# Mutations in a minibinder against a transcriptional regulator

Target, a transcriptional regulator: MQQPHKKALTNRLRRIEGQVGGVLNMVEQDRYCVDILMQISAVKSALDGVATEILSTHANGCVRKAVQEDGGEEAIEELLRVVRRMIR

Starting minibinder: SEEEEEEEEGEEGEEEEEEEEEEAEERIEEITDSAMAQMLQIRRDFKESEGRNDPEEKEQVEEELREIFKEIIERVAEVREEFREEEERRQ

Modelled complex:
């Protein structure tokens, strides 16, 4: 993973870590279950954003390999396989 | 106890989610198969071109592939959002 993106990703993940801690606190305080579920949904959405950013960074390397290397077809194939695996 | 109750409710809801999840997976597979064919064709045309060793043309093809991939991510995200909205309607 490239260094400039590492700092930004770490900051995003730390924010999400705080959000998960918030979910834990809501459970410990017996908060209304729908409120807890909505917060979990927000955490899932935030994680999807991080995954998309990581995938985009990976894609830059794959695209470079596809253009500059003789065996670059596999880089394209791997990239799209990863996109498929990001669905459940 | 909790597993039995979750299993009973999960069976009914899980069956409906499983059918829509399969539909979403098929749409995503079609989107990614189409993208794969397009990107591989662009690469193939470039590697067979006279500009394949030209740094400026390499950068242009890289940008073209990058833009296609960006579009595919957006289309896949739309399918996933539609699936999530269907789930919320059932709750």
């Amino acid at each position: 993973m490239q260094q400039p993106h590492k700092k930004a990703l770490t900051n995003r993940l730390r924010r999400i870590e705080g959000q998960v801690g918030g979910v834990l606190n809501m459970v410990e305080q017996d908060r209304y279950c729908v409120d807890i579920l909505m917060q979990i949904s927000a955490v899932k959405s935030a994680l999807d954003g991080v995954a998309t950013e990581i995938l985009s960074t990976h894609a830059n390397g794959c695209v470079r390999k596809a253009v500059q290397e003789d065996g670059g077809e596999e880089a394209i194939e791997e990239l799209l396989r990863v996109v498929r695996r990001m669905i459940r | 106890s909790e597993e039995e109750e979750e299993e009973e409710e999960g069976e009914e809801g899980e069956e409906e989610e499983e059918e829509e999840e399969e539909e979403a997976e098929e749409r995503i597979e079609e989107i990614t198969d189409s993208a794969m064919a397009q990107m591989l064709q662009i690469r193939r045309d470039f590697k067979e071109s006279e500009g394949r060793n030209d740094p400026e043309e390499k950068e242009q093809v890289e940008e073209e592939l990058r833009e296609i991939f960006k579009e595919i991510i957006e289309r896949v995200a739309e399918v996933r959002e539609e699936f999530r909205e269907e789930e919320e309607r059932r709750q």

All structures, and all gains, losses and ties in binding, are computed rather than measured.

## Trial 1: F46L, K47N and R80Y

The F46L/K47N/R80Y variant is predicted to bind far worse than the starting design. Originally, binder F46 and K47 in helix 1 touch target V67 and pair with target D70, respectively. Binder R80 in helix 2 contacts target I87 and hydrogen-bonds to the target's M86 backbone. The variant cannot be placed reliably, and no single mutation can be blamed.

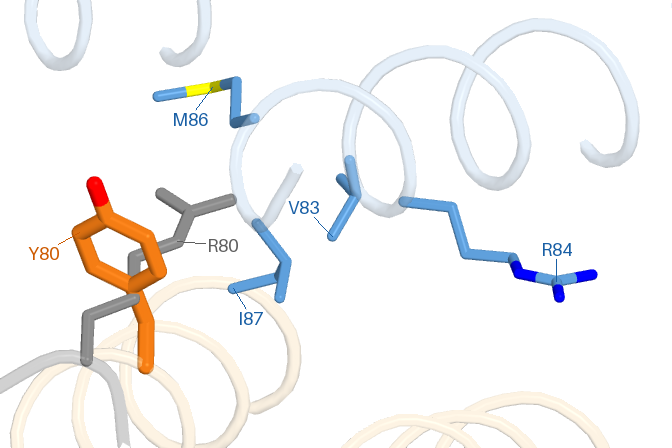
R80Y near target V83, R84, M86 and I87, with the old side chain gray, the new one orange and target residues blue. Dashes in these pictures mark polar contacts in a single prediction; the discussion ignores those that don't recur across predictions.

## Trial 2: F46M

For F46M, predicted binding stays about the same. Methionine rests against target V67 as phenylalanine does, although binder R43 loses a contact with target A66. This hydrophobic contact apparently needs no aromatic ring. The starting design is kept.

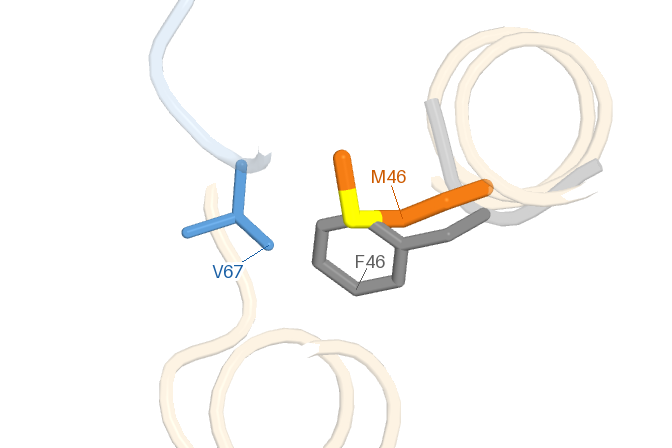
F46M beside target V67.

## Trial 3: D33R

The D33R form performs far worse in the model than the starting design. Binder D33, in helix 1, forms a salt bridge with target R84. Arginine would replace that attraction with repulsion, which may explain why no dependable complex emerges.

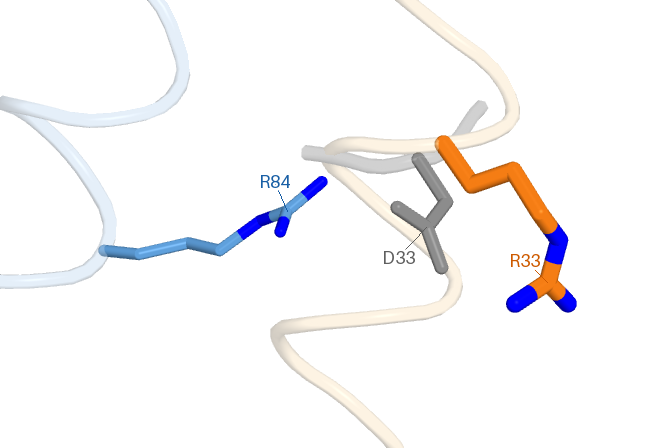
D33R beside target R84.

## Trial 4: R43G, E62L and R80E

For R43G/E62L/R80E, the model expects binding to fall sharply. Binder R43, in helix 1, pairs with target E73, hydrogen-bonds to the backbone of target A66, E69 and D70, and contacts target A66, G72 and I76. Binder E62, in helix 2, lies along target V63, R64 and V67 and hydrogen-bonds to target Q68. Both side chains are replaced along with binder R80, so the failure to dock convincingly cannot be apportioned.

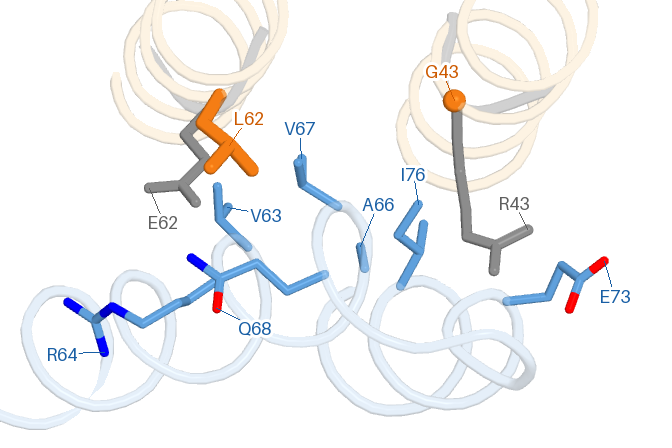
R43G and E62L laid onto the earlier design's pose, near target V63, R64, A66, V67, Q68, E73 and I76.

## Trial 5: T32W

T32W appears, in the model, to impair binding severely. Binder T32, in helix 1, hydrogen-bonds to target R84. Tryptophan is probably too bulky for this spot, though the variant yields no reliable pose to confirm a clash.

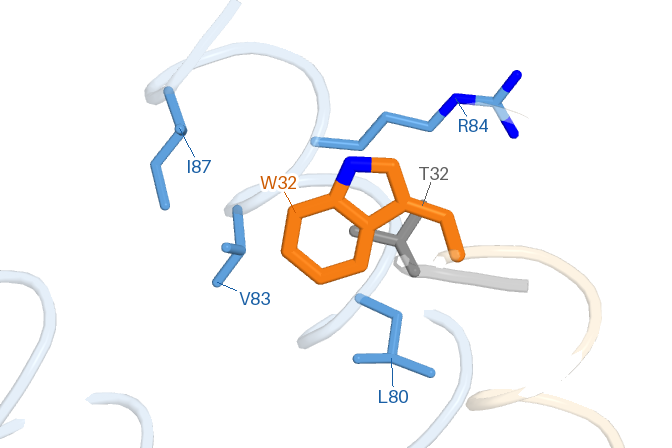
T32W near target L80, V83, R84 and I87.

## Trial 6: R43M

The R43M variant is expected to bind far worse. Methionine is long and flexible but cannot reproduce arginine's backbone hydrogen bonds or its salt bridge to target E73. The binder's placement becomes uncertain, suggesting that a nonpolar chain alone is insufficient here.

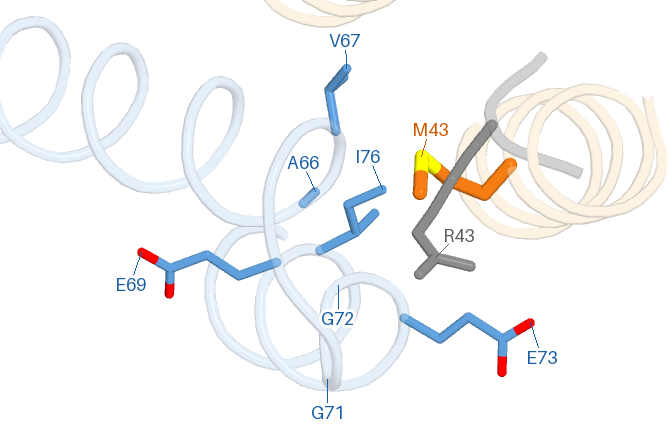
R43M near target A66, V67, E69, G72, E73 and I76.

## Trial 7: R43A

For R43A, predicted binding deteriorates greatly. Alanine lacks both arginine's polar tip and the reach to cover target G72 and I76. No credible complex forms, consistent with this position acting as an anchor.

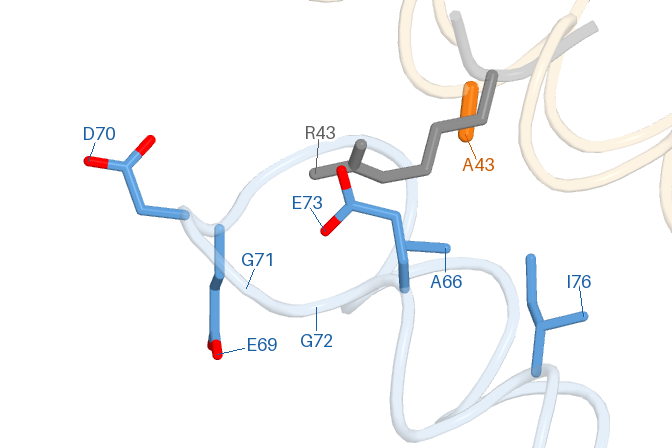
R43A near target A66, E69, D70, G72, E73 and I76.

## Trial 8: E62D

The E62D form performs far worse in prediction than the starting design. Aspartate keeps the charge but is one carbon shorter. With no trustworthy pose, the cause is inferred: glutamate's length may be needed to lie across target V67 and reach target Q68.

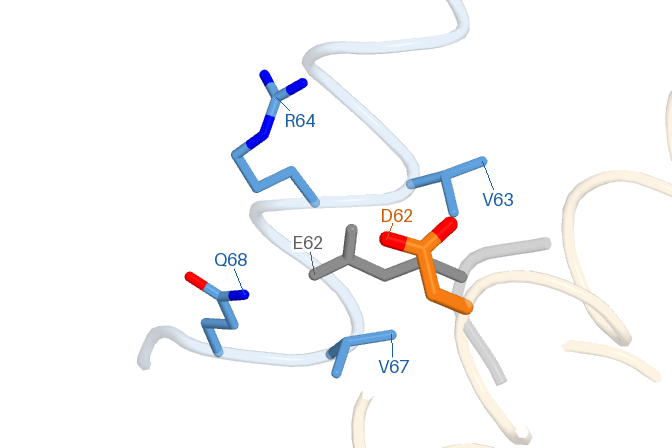
E62D near target V63, R64, V67 and Q68.

## Trial 9: R66Y

For R66Y, the model expects binding to rise. In helix 2, arginine's hydrogen bond to target N60 gives way to a ring resting on target A59 and N60, plausibly a better cover for this surface. Binder I73 gains contact with target I87, and binder R80 bonds to that residue's backbone. The salt bridge from binder K47 to target D70 is lost, as is binder F69's contact with target L80. R66Y is carried forward.

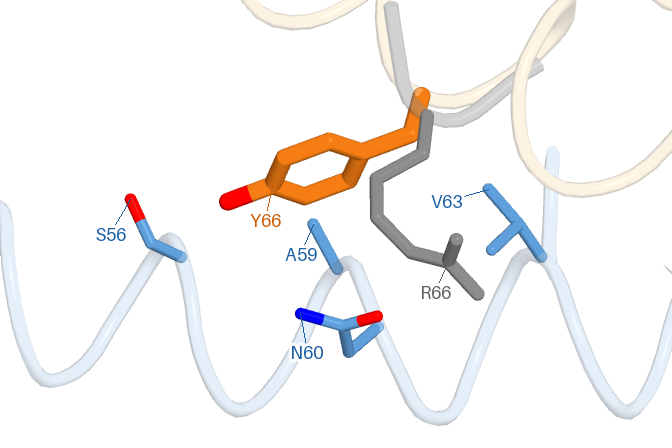
R66Y near target S56, A59, N60 and V63.

## Trial 10: I28M

Modeled on the R66Y design, I28M appears to impair binding severely. Binder I28, in helix 1, lies against target R84 in that design. Methionine is similarly hydrophobic, though unbranched, yet the complex becomes uncertain. The contacts do not explain so large an effect.

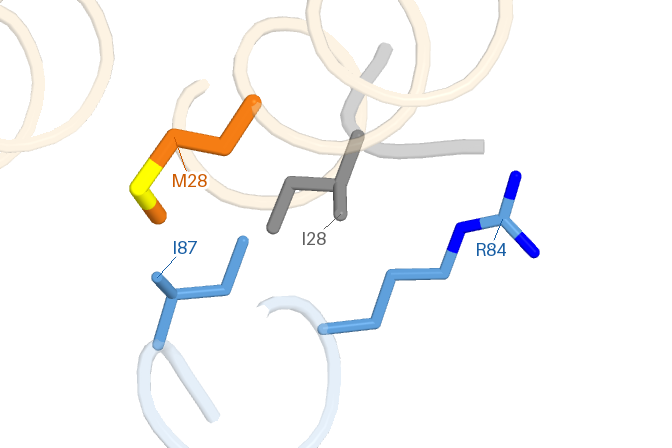
I28M near target R84 and I87.

## Trial 11: E25T

The E25T variant is predicted to bind about as well as the best design so far. Neither side chain at this helix 1 position touches the target consistently, which fits the neutral result, although binder I73 loses contact with target I87. E25 is retained.

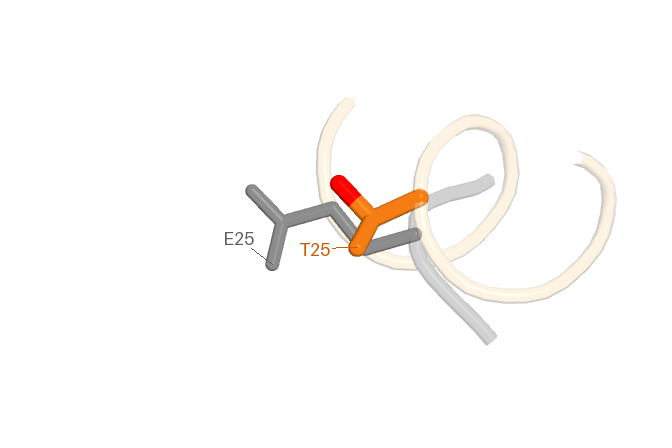
E25T, with no target residue close enough to draw.

## Trial 12: I28M, M36E and R43Y

For the I28M/M36E/R43Y variant, predicted binding improves. In helix 1, binder residue 28 shifts from target R84 to I87. Binder E36 keeps methionine's contact with target L80 and adds a salt bridge to target R84, though it sits near the like charge of target E77. Binder Y43 gives up arginine's salt bridge and its backbone bonds to target A66 and E69, but covers target G72, E73 and I76 and bonds to the G72 backbone.

Elsewhere, binder E29 pairs with target R88, binder E25 meets target I87, and binder T32 meets target L80 while losing its hydrogen bond to target R84. Binder K47 and Y66 also lose contacts.

Position 43 therefore seems not to require a charge in this setting, and the predicted effect of I28M depends on its neighbors. No mutation earns individual credit, and all three are carried forward.

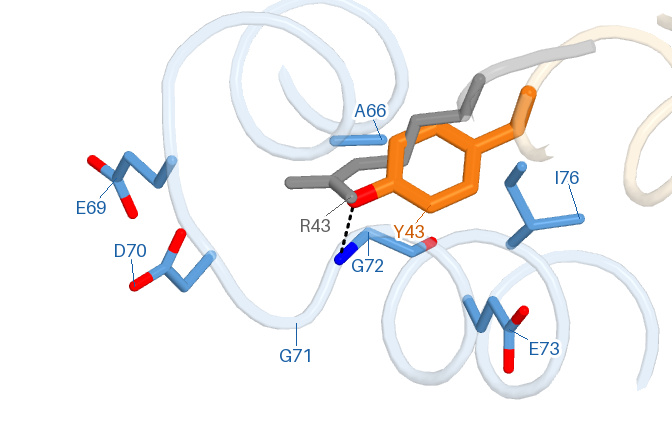
R43Y near target A66, E69, D70, G72, E73 and I76.

## Trial 13: K70R, R80K and E88R

The K70R/R80K/E88R form is predicted to perform on a par with the best design so far. In helix 2, binder residue 70 only grazes target S56 either way. Binder K80 preserves arginine's salt bridge to target D48 and its bond to the target's M86 backbone, but not the bond to I87. Binder R88 keeps glutamate's contacts with target S41 and adds a hydrogen bond to target S45, while binder R84 loses its own. These exchanges may cancel, and none is kept.

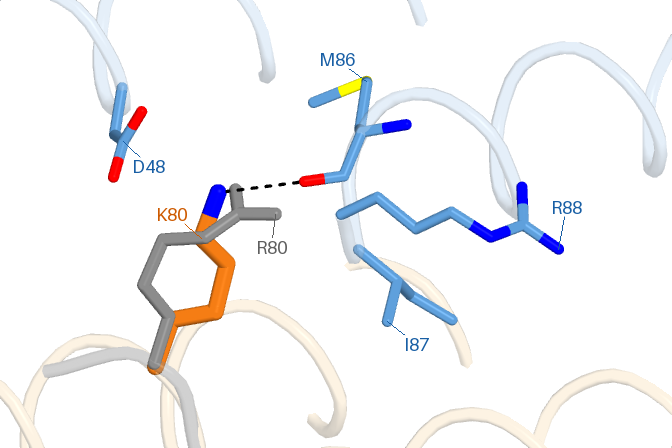
R80K near target D48, M86, I87 and R88.

## Trial 14: I72K

For I72K, the model expects binding to rise. Neither side chain at this helix 2 position makes lasting contact with the target. Binder I73 gains contact with target L55, while binder Y66 loses a hydrogen bond to target S56. The benefit may be indirect, and the contacts do not establish its cause. I72K is carried forward.

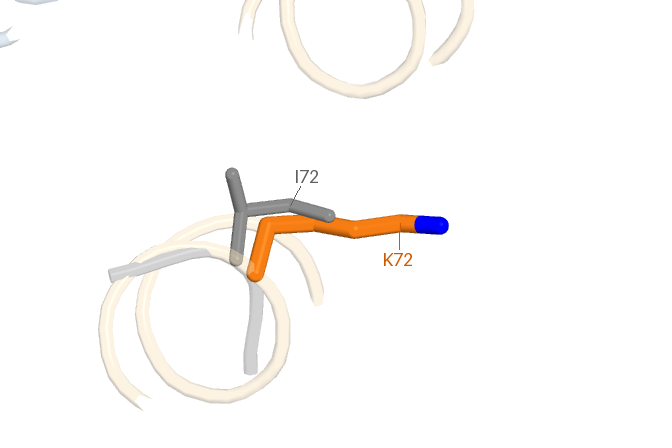
I72K, with no target residue close enough to draw.

## Trial 15: T32A

T32A appears to leave modeled binding essentially unaffected. Threonine now sits against target L80, V83 and R84, whereas alanine only brushes these and target I87; binder E29 gains contact with target R84. Together with T32W, this suggests that the site tolerates shrinkage better than bulk. T32 is retained.

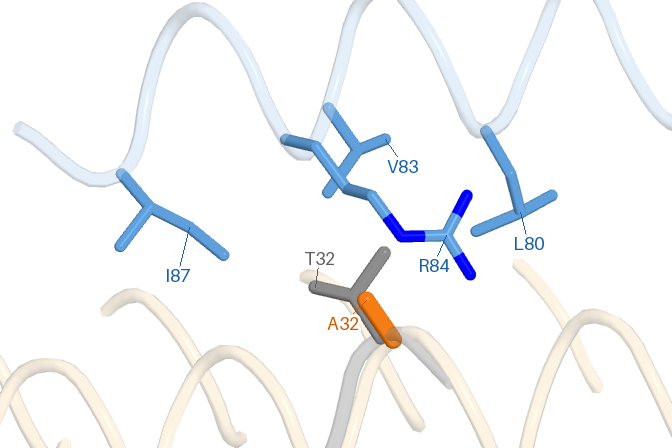
T32A near target L80, V83, R84 and I87.

## Trial 16: R84K

The R84K variant is predicted to bind worse than the best design so far. Binder R84, in helix 2, lies along target S41, K44 and S45, hydrogen-bonds to S45 and pairs with target D48. Lysine keeps only the hydrogen bond, suggesting that arginine's reach and flat guanidinium group matter beyond charge. Binder I73 also trades target T52 and S56 for V83. R84 is retained.

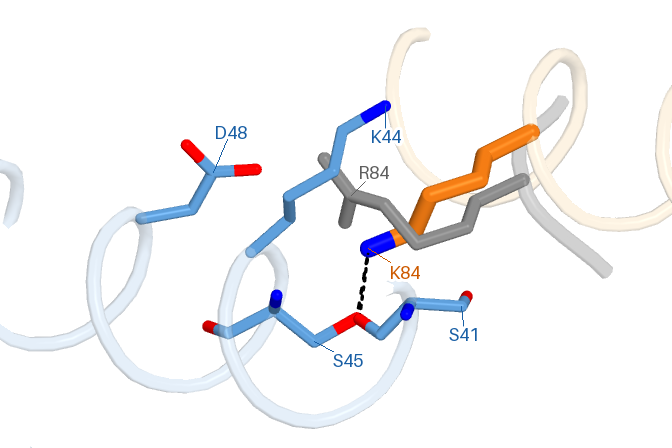
R84K near target S41, K44, S45 and D48.

## Final design and target preferences

The best design overall comes from trial 14 and carries I28M, M36E, R43Y, R66Y and I72K. Its modeled interface is confident, and it is predicted to bind far better than the starting design.

Final sequence: SEEEEEEEEGEEGEEEEEEEEEEAEERMEEITDSAEAQMLQIYRDFKESEGRNDPEEKEQVEEELYEIFKEKIERVAEVREEFREEEERRQ

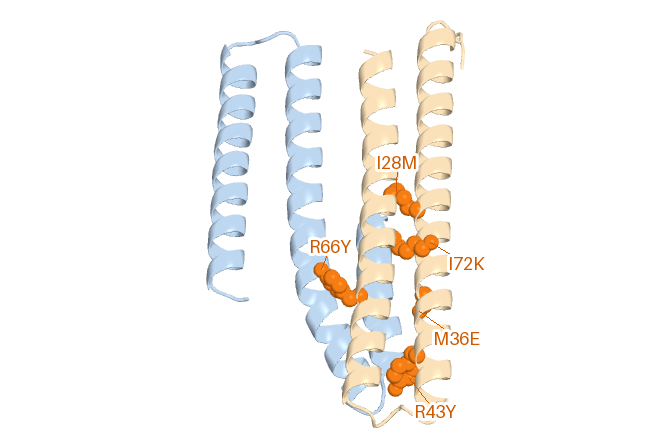
The final complex, with the target pale blue, the binder pale orange and the side chains that differ from the start as orange spheres.

The predictions favor hydrophobic coverage from both binder helices. Binder M39 and L40 meet target I76, binder F46, V61 and L65 cover target V67 and V63, and binder F69 and I73 sit around target L55. Of these, only position 46 is tested, and it accepts methionine.

At binder position 43, they favor a large side chain that both covers target G72, E73 and I76 and hydrogen-bonds to the target backbone: arginine, or tyrosine alongside M28 and E36. Tyrosine is also favored at binder position 66, beside target N60, and lysine at 72, away from direct contact.

Among charged residues, the model favors binder D33 facing target R84, with E36 joining it in the final design, a full-length glutamate at binder 62 reaching target Q68, and arginine at binder 84 pairing with target D48. Binder position 80 bonds to the target's M86 backbone as either arginine or lysine.

The predictions argue against tryptophan at binder position 32, arginine at 33, alanine or methionine at 43, aspartate at 62, lysine at 84, and I28M without its accompanying mutations.